# Designing a minibinder against a Streptomyces GIY-YIG nuclease family protein

Target: MNDVAFAIGNFDEETGYRPLHIPDRGHENVVYFILNGNRVKIGTTTHLRNRVRALALAPRNVIACVPGDRRKEDELHARFSELRIGRTEWFAFEDPIADAVNDWHARAIVLRRHANANLFAVPHGA

Starting binder: NEKEEKIETIEEILEDIEELIEAIKKLIEKLKNSDDPKITLRKIKSAIKRIEFLIYYIKKIIKELL

This is the structural model for those sequences.
Amino acid sequence: MNDVAFAIGNFDEETGYRPLHIPDRGHENVVYFILNGNRVKIGTTTHLRNRVRALALAPRNVIACVPGDRRKEDELHARFSELRIGRTEWFAFEDPIADAVNDWHARAIVLRRHANANLFAVPHGA
Amino acid sequence: NEKEEKIETIEEILEDIEELIEAIKKLIEKLKNSDDPKITLRKIKSAIKRIEFLIYYIKKIIKELL
């Protein structure tokens, strides 16, 4: 199964990004960026659709998704630590994070033509 | 062939750029009527930055064709 986080549909007026296609099943760990208002949650999951539901948000709120697990999550949390809101996994959505998300969107468009990305691969042994 | 695949990639990137330009046009119309321009301006800046990245990739592909 070829699970790639493609940007789909039209530009979403609330988030400012095209929604990503997110399968409704478990997958290998990914690190997500979930936008709610002016704050973004950076976390990791093996079932992104369920995580979005648990936050009472919609798939369109996921503005970026990259391969990775806890180590990648920790790396991003450290990278954006000055934007972190208290001790939560929520960050102020400002230029440093927006720049990373914008770069991801540009790369995702190009990669959909050049690479077979297994972003939502089924976990081995599952 | 590899040359044809690169040309098709450029064409698809151009389509994505066209969609981003249409999104910017809609955001500019919102800006004319908005009491809260900060968020709309941020979205426009973000869309422009995405176009800049896509143009960079087109230039890279053109270099590979030369």

All structures and effects on binding here are a prediction model's presumably reasonable guesses, not measurements.

## The central helix and its flanks

Round 1 puts histidine in place of Lys49, which sits on the binder's second helix and forms a salt bridge with target Asp99. The mutation is predicted to weaken binding, so the starting design remains the parent, the best design so far. No reliable pose emerges, but histidine, shorter and mostly uncharged, is probably a poor partner for aspartate.

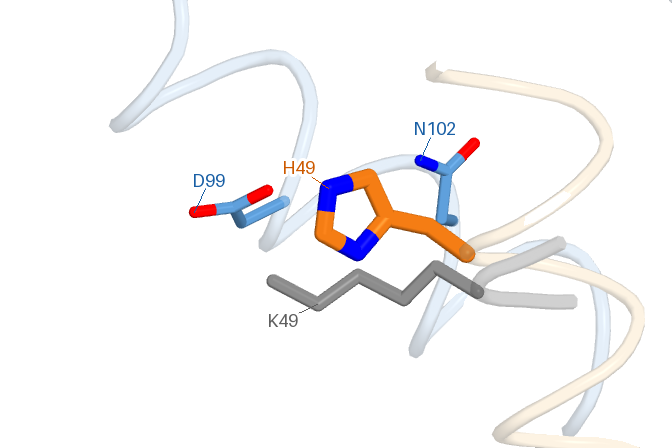
Histidine (orange) in place of Lys49 (gray), with target Asp99 and Asn102 (blue). Throughout, dashed lines are the polar contacts of just the one model drawn; a bond that most other predictions lack is treated as absent in the text.

Round 2 tries aspartate in place of Glu19, which pairs with target Arg18 from the first helix, and methionine in place of Arg50. That arginine lies against target Phe11, Tyr17 and Asn102 and hydrogen-bonds to the Gly16 backbone. The predicted effect is negative, and the binder's placement is uncertain. Methionine cannot make that hydrogen bond, though the shortened acid may also matter.

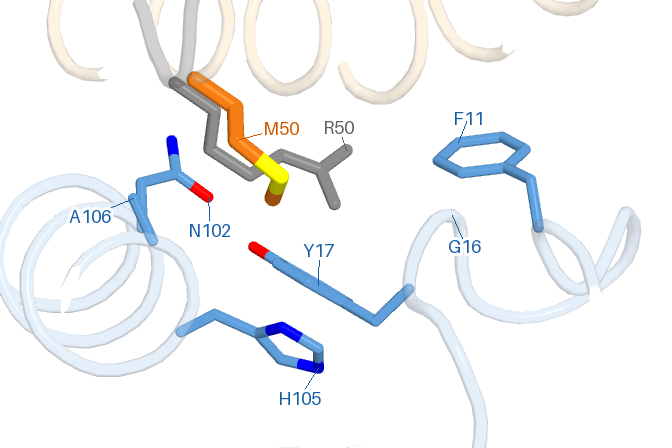
Methionine in place of Arg50, near target Phe11, Gly16, Tyr17 and Asn102.

Round 3 has glutamate in place of Phe53, which rests on target Asn102 and Asp103, and phenylalanine in place of Leu54, which touches target Ala106. Binding is predicted to weaken, with no dependable pose. Repulsion from Asp103 or crowding at Ala106 could be responsible.

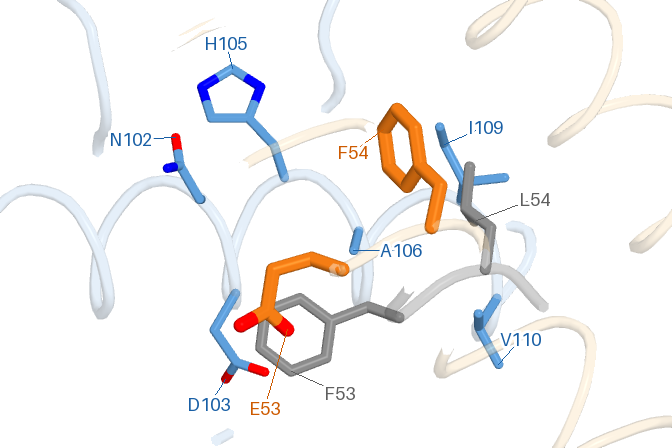
Glutamate in place of Phe53 and phenylalanine in place of Leu54, near target Asn102, Asp103 and Ala106.

Round 4 puts tyrosine in place of Thr9, which grazes target Arg113, and tryptophan in place of Glu19, the partner of target Arg18. The predicted effect is negative. The new contacts are unresolved; the lost charge pair and the added bulk are both plausible causes.

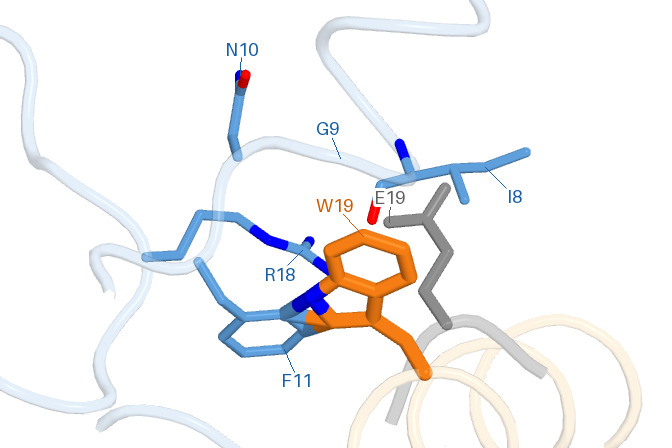
Tryptophan in place of Glu19, near target Phe11 and Arg18.

Round 5 tests aspartate in place of Thr9 alone, at that same light contact with target Arg113. It is predicted to weaken binding and yields no trustworthy pose. Contacts do not explain this, although aspartate tends to destabilize helices.

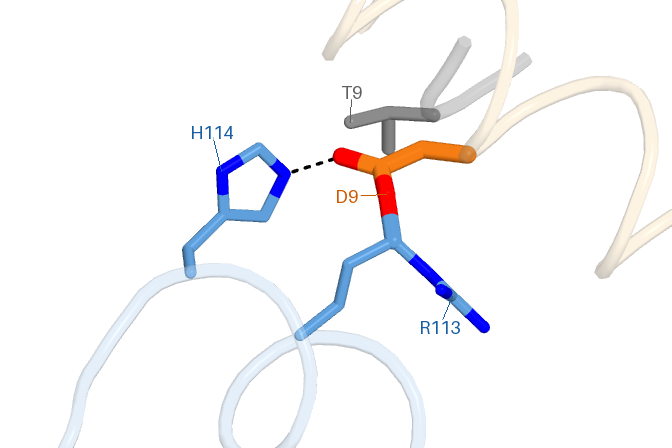
Aspartate in place of Thr9, near target Arg113 and His114.

Round 6 combines leucine in place of Glu8, salt-bridged to target Arg113, with tyrosine in place of Phe53, over target Asn102 and Asp103. The predicted effect is negative, and the docking is unclear. Leucine cannot keep the bridge, and the added hydroxyl may fit poorly.

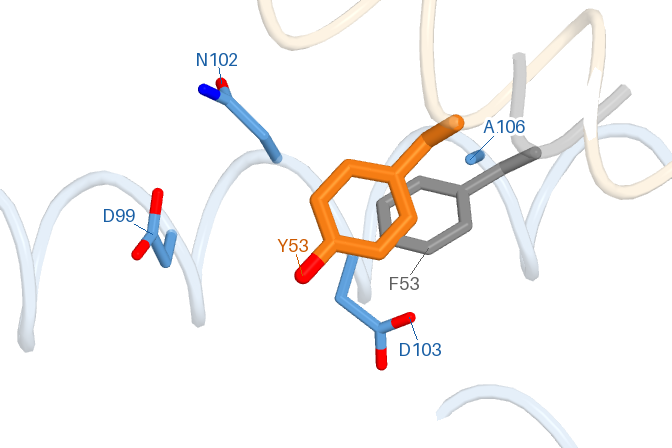
Tyrosine in place of Phe53, near target Asn102 and Asp103.

Round 7 introduces tyrosine in place of Lys30, which brushes target Glu13, and arginine in place of Lys43, which hydrogen-bonds to the backbone of target Glu13 and Glu14. The pair is predicted to weaken binding. Without a credible pose, the cause remains open.

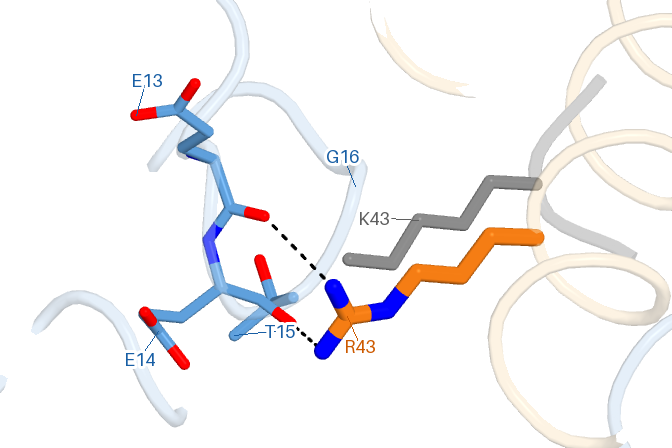
Arginine in place of Lys43, beside target Glu13 through Gly16.

Round 8 puts proline in place of Thr9, near target Arg113, and serine in place of Tyr57, which covers target Ala106, Arg107 and Val110. The predicted effect is negative, with no settled arrangement. Proline may disrupt the first helix, while serine gives up a broad packing surface.

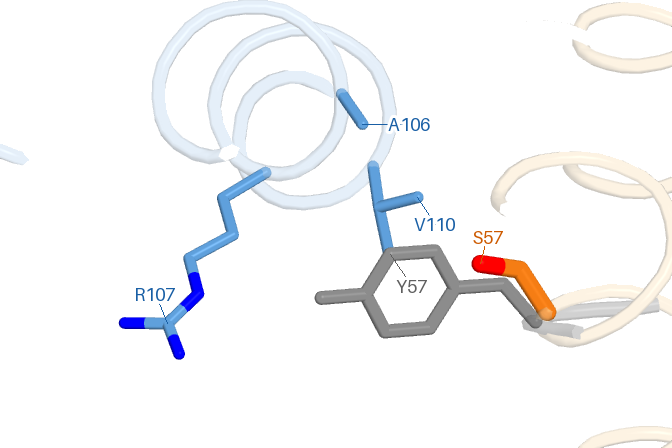
Serine in place of Tyr57, laid onto the parent's pose near target Ala106, Arg107 and Val110.

Round 9 tries only histidine in place of Phe53, the ring against target Asn102 and Asp103. Binding is predicted to weaken, and the binder cannot be placed reliably. This suggests that a nonpolar ring suits the spot despite its polar neighbors.

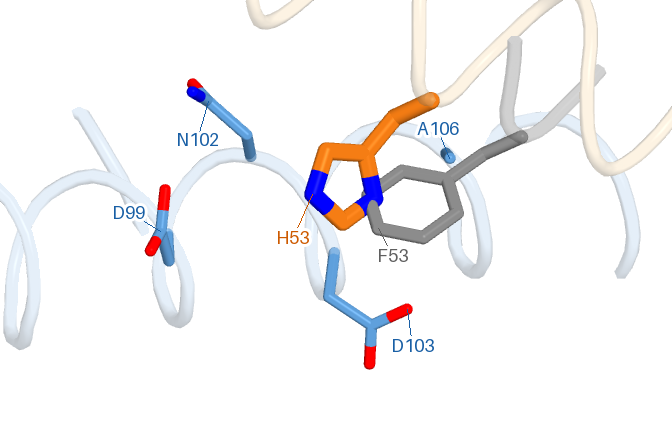
Histidine in place of Phe53, near target Asp99, Asn102 and Asp103.

## The Glu14 loop and the target helix

Round 10 puts isoleucine in place of Lys43, the second-helix residue that leans on target Glu14 and bonds to that loop's backbone. The mutation is predicted to strengthen binding, and this variant becomes the parent. Isoleucine nestles against target Phe11, Glu14, Thr15 and Gly16. Elsewhere, binder Glu8 gains packing with target Arg113, binder Ile13 meets target Val110, and binder Arg42 bonds to the target's Gly37 backbone, while binder Lys45 loses its bridge to target Asp95. The loop seems to favor compact hydrophobic packing over a long, charged side chain.

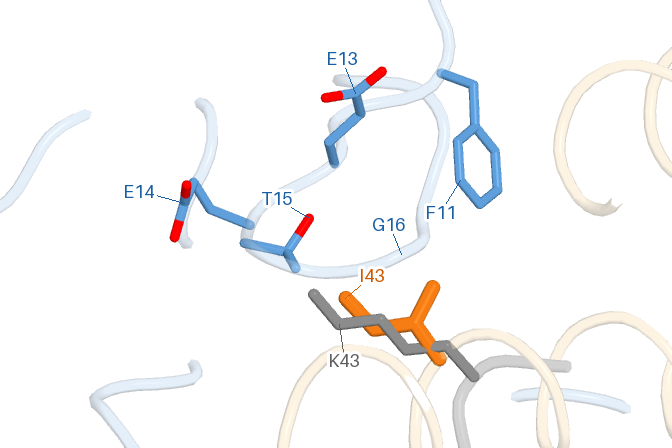
Isoleucine in place of Lys43, with target Phe11 and Glu13 through Gly16.

Round 11 has asparagine in place of Glu5, which skims target His114. The predicted effect is neutral, and the parent is kept. Asparagine just reaches target Arg113, and binder Ile13 shifts from target Val110 to Ile109. Position 5 is probably too peripheral to matter much.

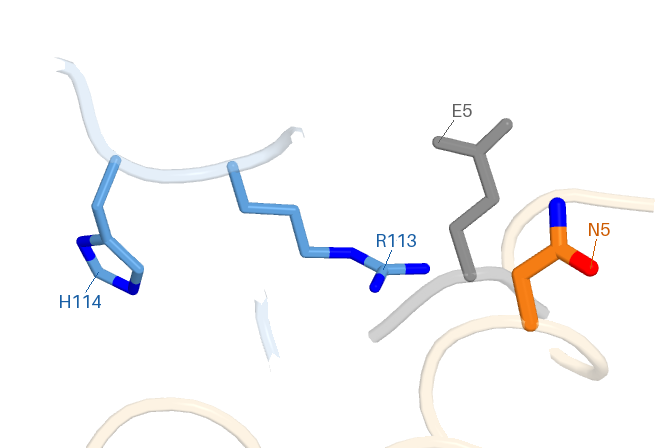
Asparagine in place of Glu5, near target Arg113 and His114.

Round 12 pairs lysine in place of Arg50, which engages target Gly16, Tyr17 and Asn102, with leucine in place of Phe53, on target Asn102 and Asp103. The predicted effect is negative, and no clear pose results. Both mutations keep the general chemistry but remove a flat group, so shape may matter at either site.

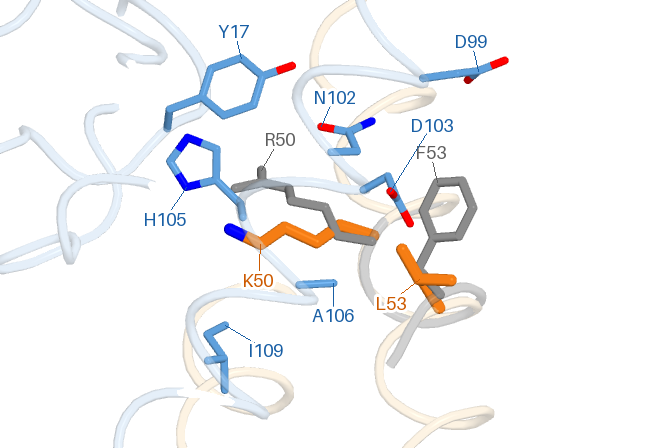
Lysine in place of Arg50 and leucine in place of Phe53, near target Tyr17, Asn102 and Asp103.

## Around target Arg18, Ile109 and Val110

Round 13 changes the first helix, with glutamate in place of Asp16, which touches target Ile109, and leucine in place of Ala23, which touches target Phe11. Together they are predicted to strengthen binding greatly, and both enter the parent. Binder Glu16 keeps the Ile109 contact and forms a salt bridge with target Arg18, while binder Leu23 stays on Phe11.

Binder Arg50 gains a hydrogen bond to target Asn102, and binder Leu54 reaches target Ile109. Binder Leu27 and Ile43 leave Phe11, and binder Glu12 loses its bridge to target Arg113. A longer acid and fuller coverage of the ring may both help, but their shares cannot be separated.

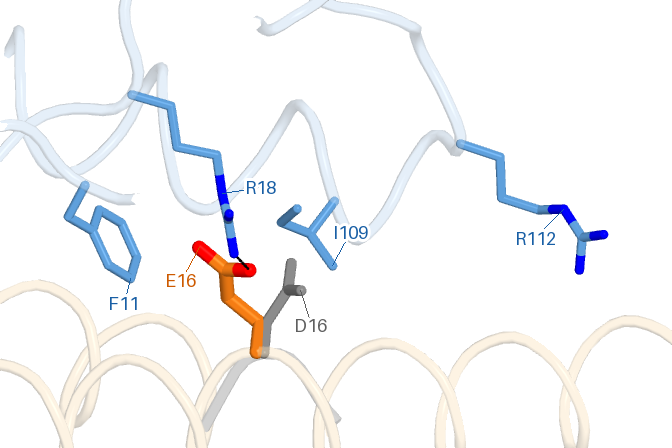
Glutamate in place of Asp16, near target Arg18 and Ile109.

Round 14 puts glutamine in place of Glu16, the partner of target Arg18, and glycine in place of Arg42, which contacts the target's Gly37 backbone and Phe93. The predicted effect is strongly negative. Glutamine still touches target Ile109 but only hydrogen-bonds to Arg18, glycine makes no lasting contact, and binder Thr9 and Ile13 lose target Val110. The missing charge, the lost anchor and glycine's flexibility could all contribute.

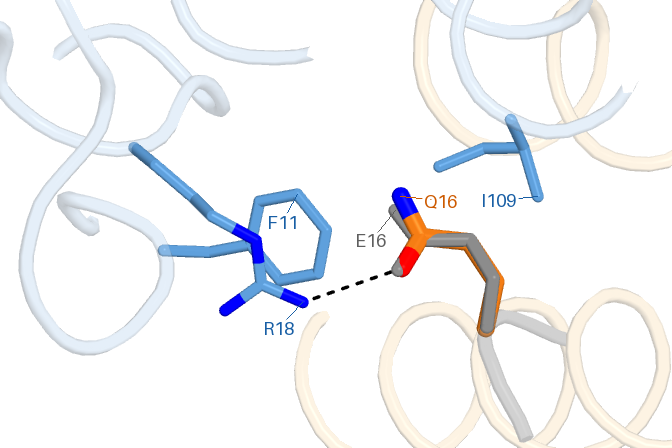
Glutamine in place of Glu16, near target Phe11, Arg18 and Ile109.

Round 15 tests phenylalanine in place of Tyr57, which hydrogen-bonds to target Asp103 and lies across Ala106, Arg107 and Val110. It is predicted to weaken binding. The ring keeps its packing but the hydrogen bond disappears, which points to a useful role for the hydroxyl.

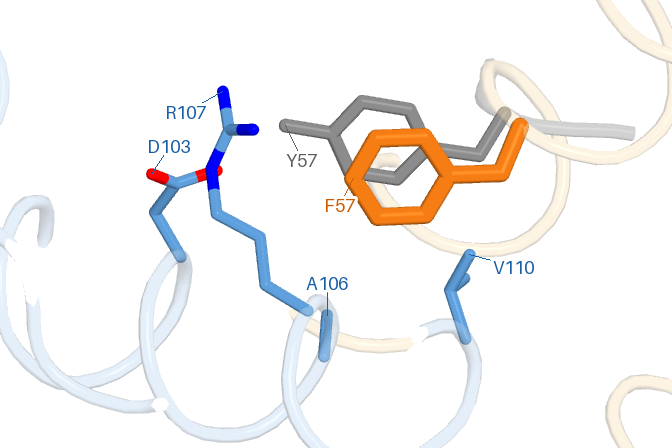
Phenylalanine in place of Tyr57, with target Asp103, Ala106, Arg107 and Val110.

Round 16 tries lysine in place of Glu15, a first-helix residue with no consistent target contact. Predicted binding is essentially unchanged, and the parent stays. Lysine makes no stable contact either, which likely explains why the charge reversal is tolerated.

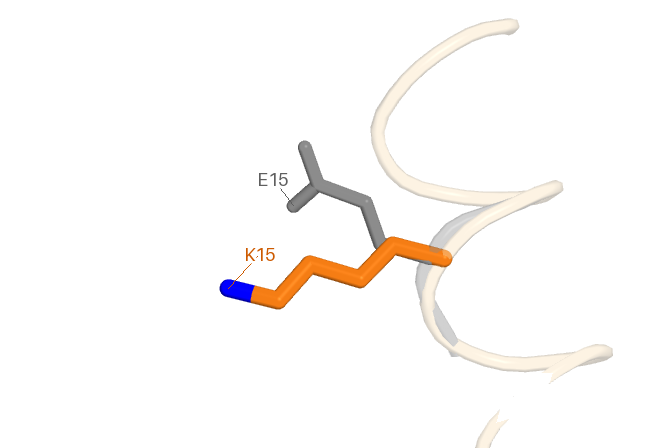
Lysine in place of Glu15, with no target residue close enough to show.

## The Arg112 and Phe11 edges

Round 17 puts aspartate in place of Glu12, salt-bridged to target Arg112, and asparagine in place of Ser46, hydrogen-bonded to target Tyr17 and Asn102. The predicted effect is positive, and both mutations are carried forward. The aspartate lies against target Arg112 and bridges to both it and Arg113. The asparagine gives up Tyr17 but adds packing to its bond with Asn102, while binder Leu54 loses target Ile109. Either the shared charge pairing or the closer polar fit may account for the gain.

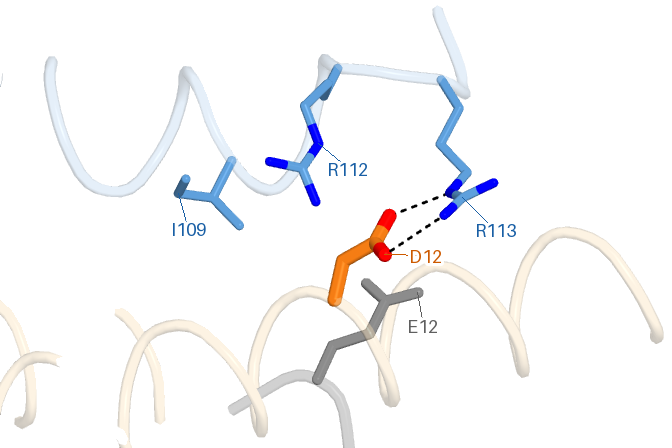
Aspartate in place of Glu12, near target Ile109, Arg112 and Arg113.

Round 18 combines aspartate in place of Glu8, which rests on target Arg113, with phenylalanine in place of Leu23, on target Phe11. The predicted effect is neutral, so neither is kept. Aspartate retains its contact, and phenylalanine spreads over target Phe11, Glu13 and Gly16. The extra contact may add little, or the two mutations may offset each other.

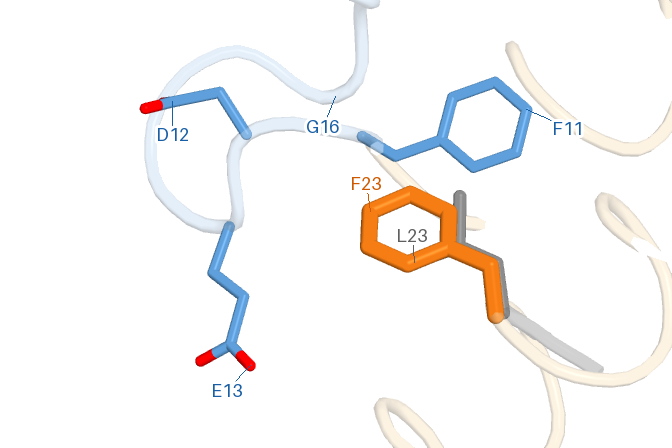
Phenylalanine in place of Leu23, near target Phe11, Glu13 and Gly16.

## The whole interface

The best design comes from round 17 and is predicted to bind far more strongly than the start, with a confidently modelled interface. It carries the new residues Asp12, Glu16, Leu23, Ile43 and Asn46.

Final binder: NEKEEKIETIEDILEEIEELIELIKKLIEKLKNSDDPKITLRIIKNAIKRIEFLIYYIKKIIKELL

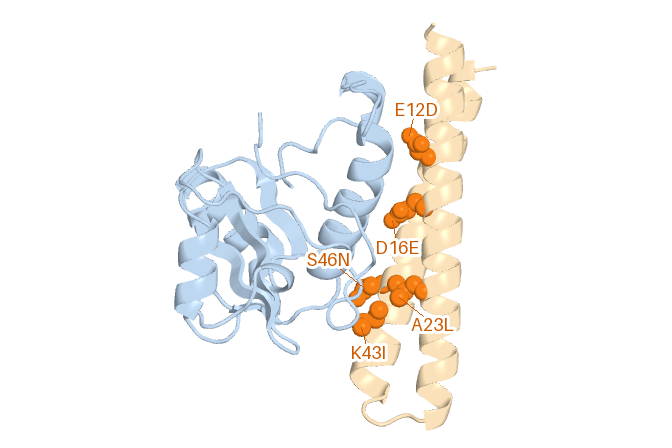
The final complex, with the target pale blue, the binder pale orange and side chains that differ from the start as orange spheres.

On the binder's first helix, the predictions favor acids facing the target's arginines: aspartate at 12 for Arg112 and Arg113, and glutamates at 16 and 19 for Arg18. Leucines at 20 and 23 cover target Phe11, while binder Thr9 and Ile13 meet target Val110.

On the second helix, single mutations support hydrophobic Ile43 against the target's Glu14 loop, positive Lys49 for target Asp99, Phe53 over target Asn102 and Asp103, and Tyr57 with its hydroxyl. Binder Arg42 and Arg50 bond to target loop backbones and binder Asn46 to target Asn102, though their support comes only from paired mutations.

The predictions argue against replacing binder Thr9 or Phe53. With less certainty, they also disfavor removing the acids that face arginines or putting proline or glycine into the helices. The peripheral mutations tried at binder positions 5 and 15 offer no predicted gain.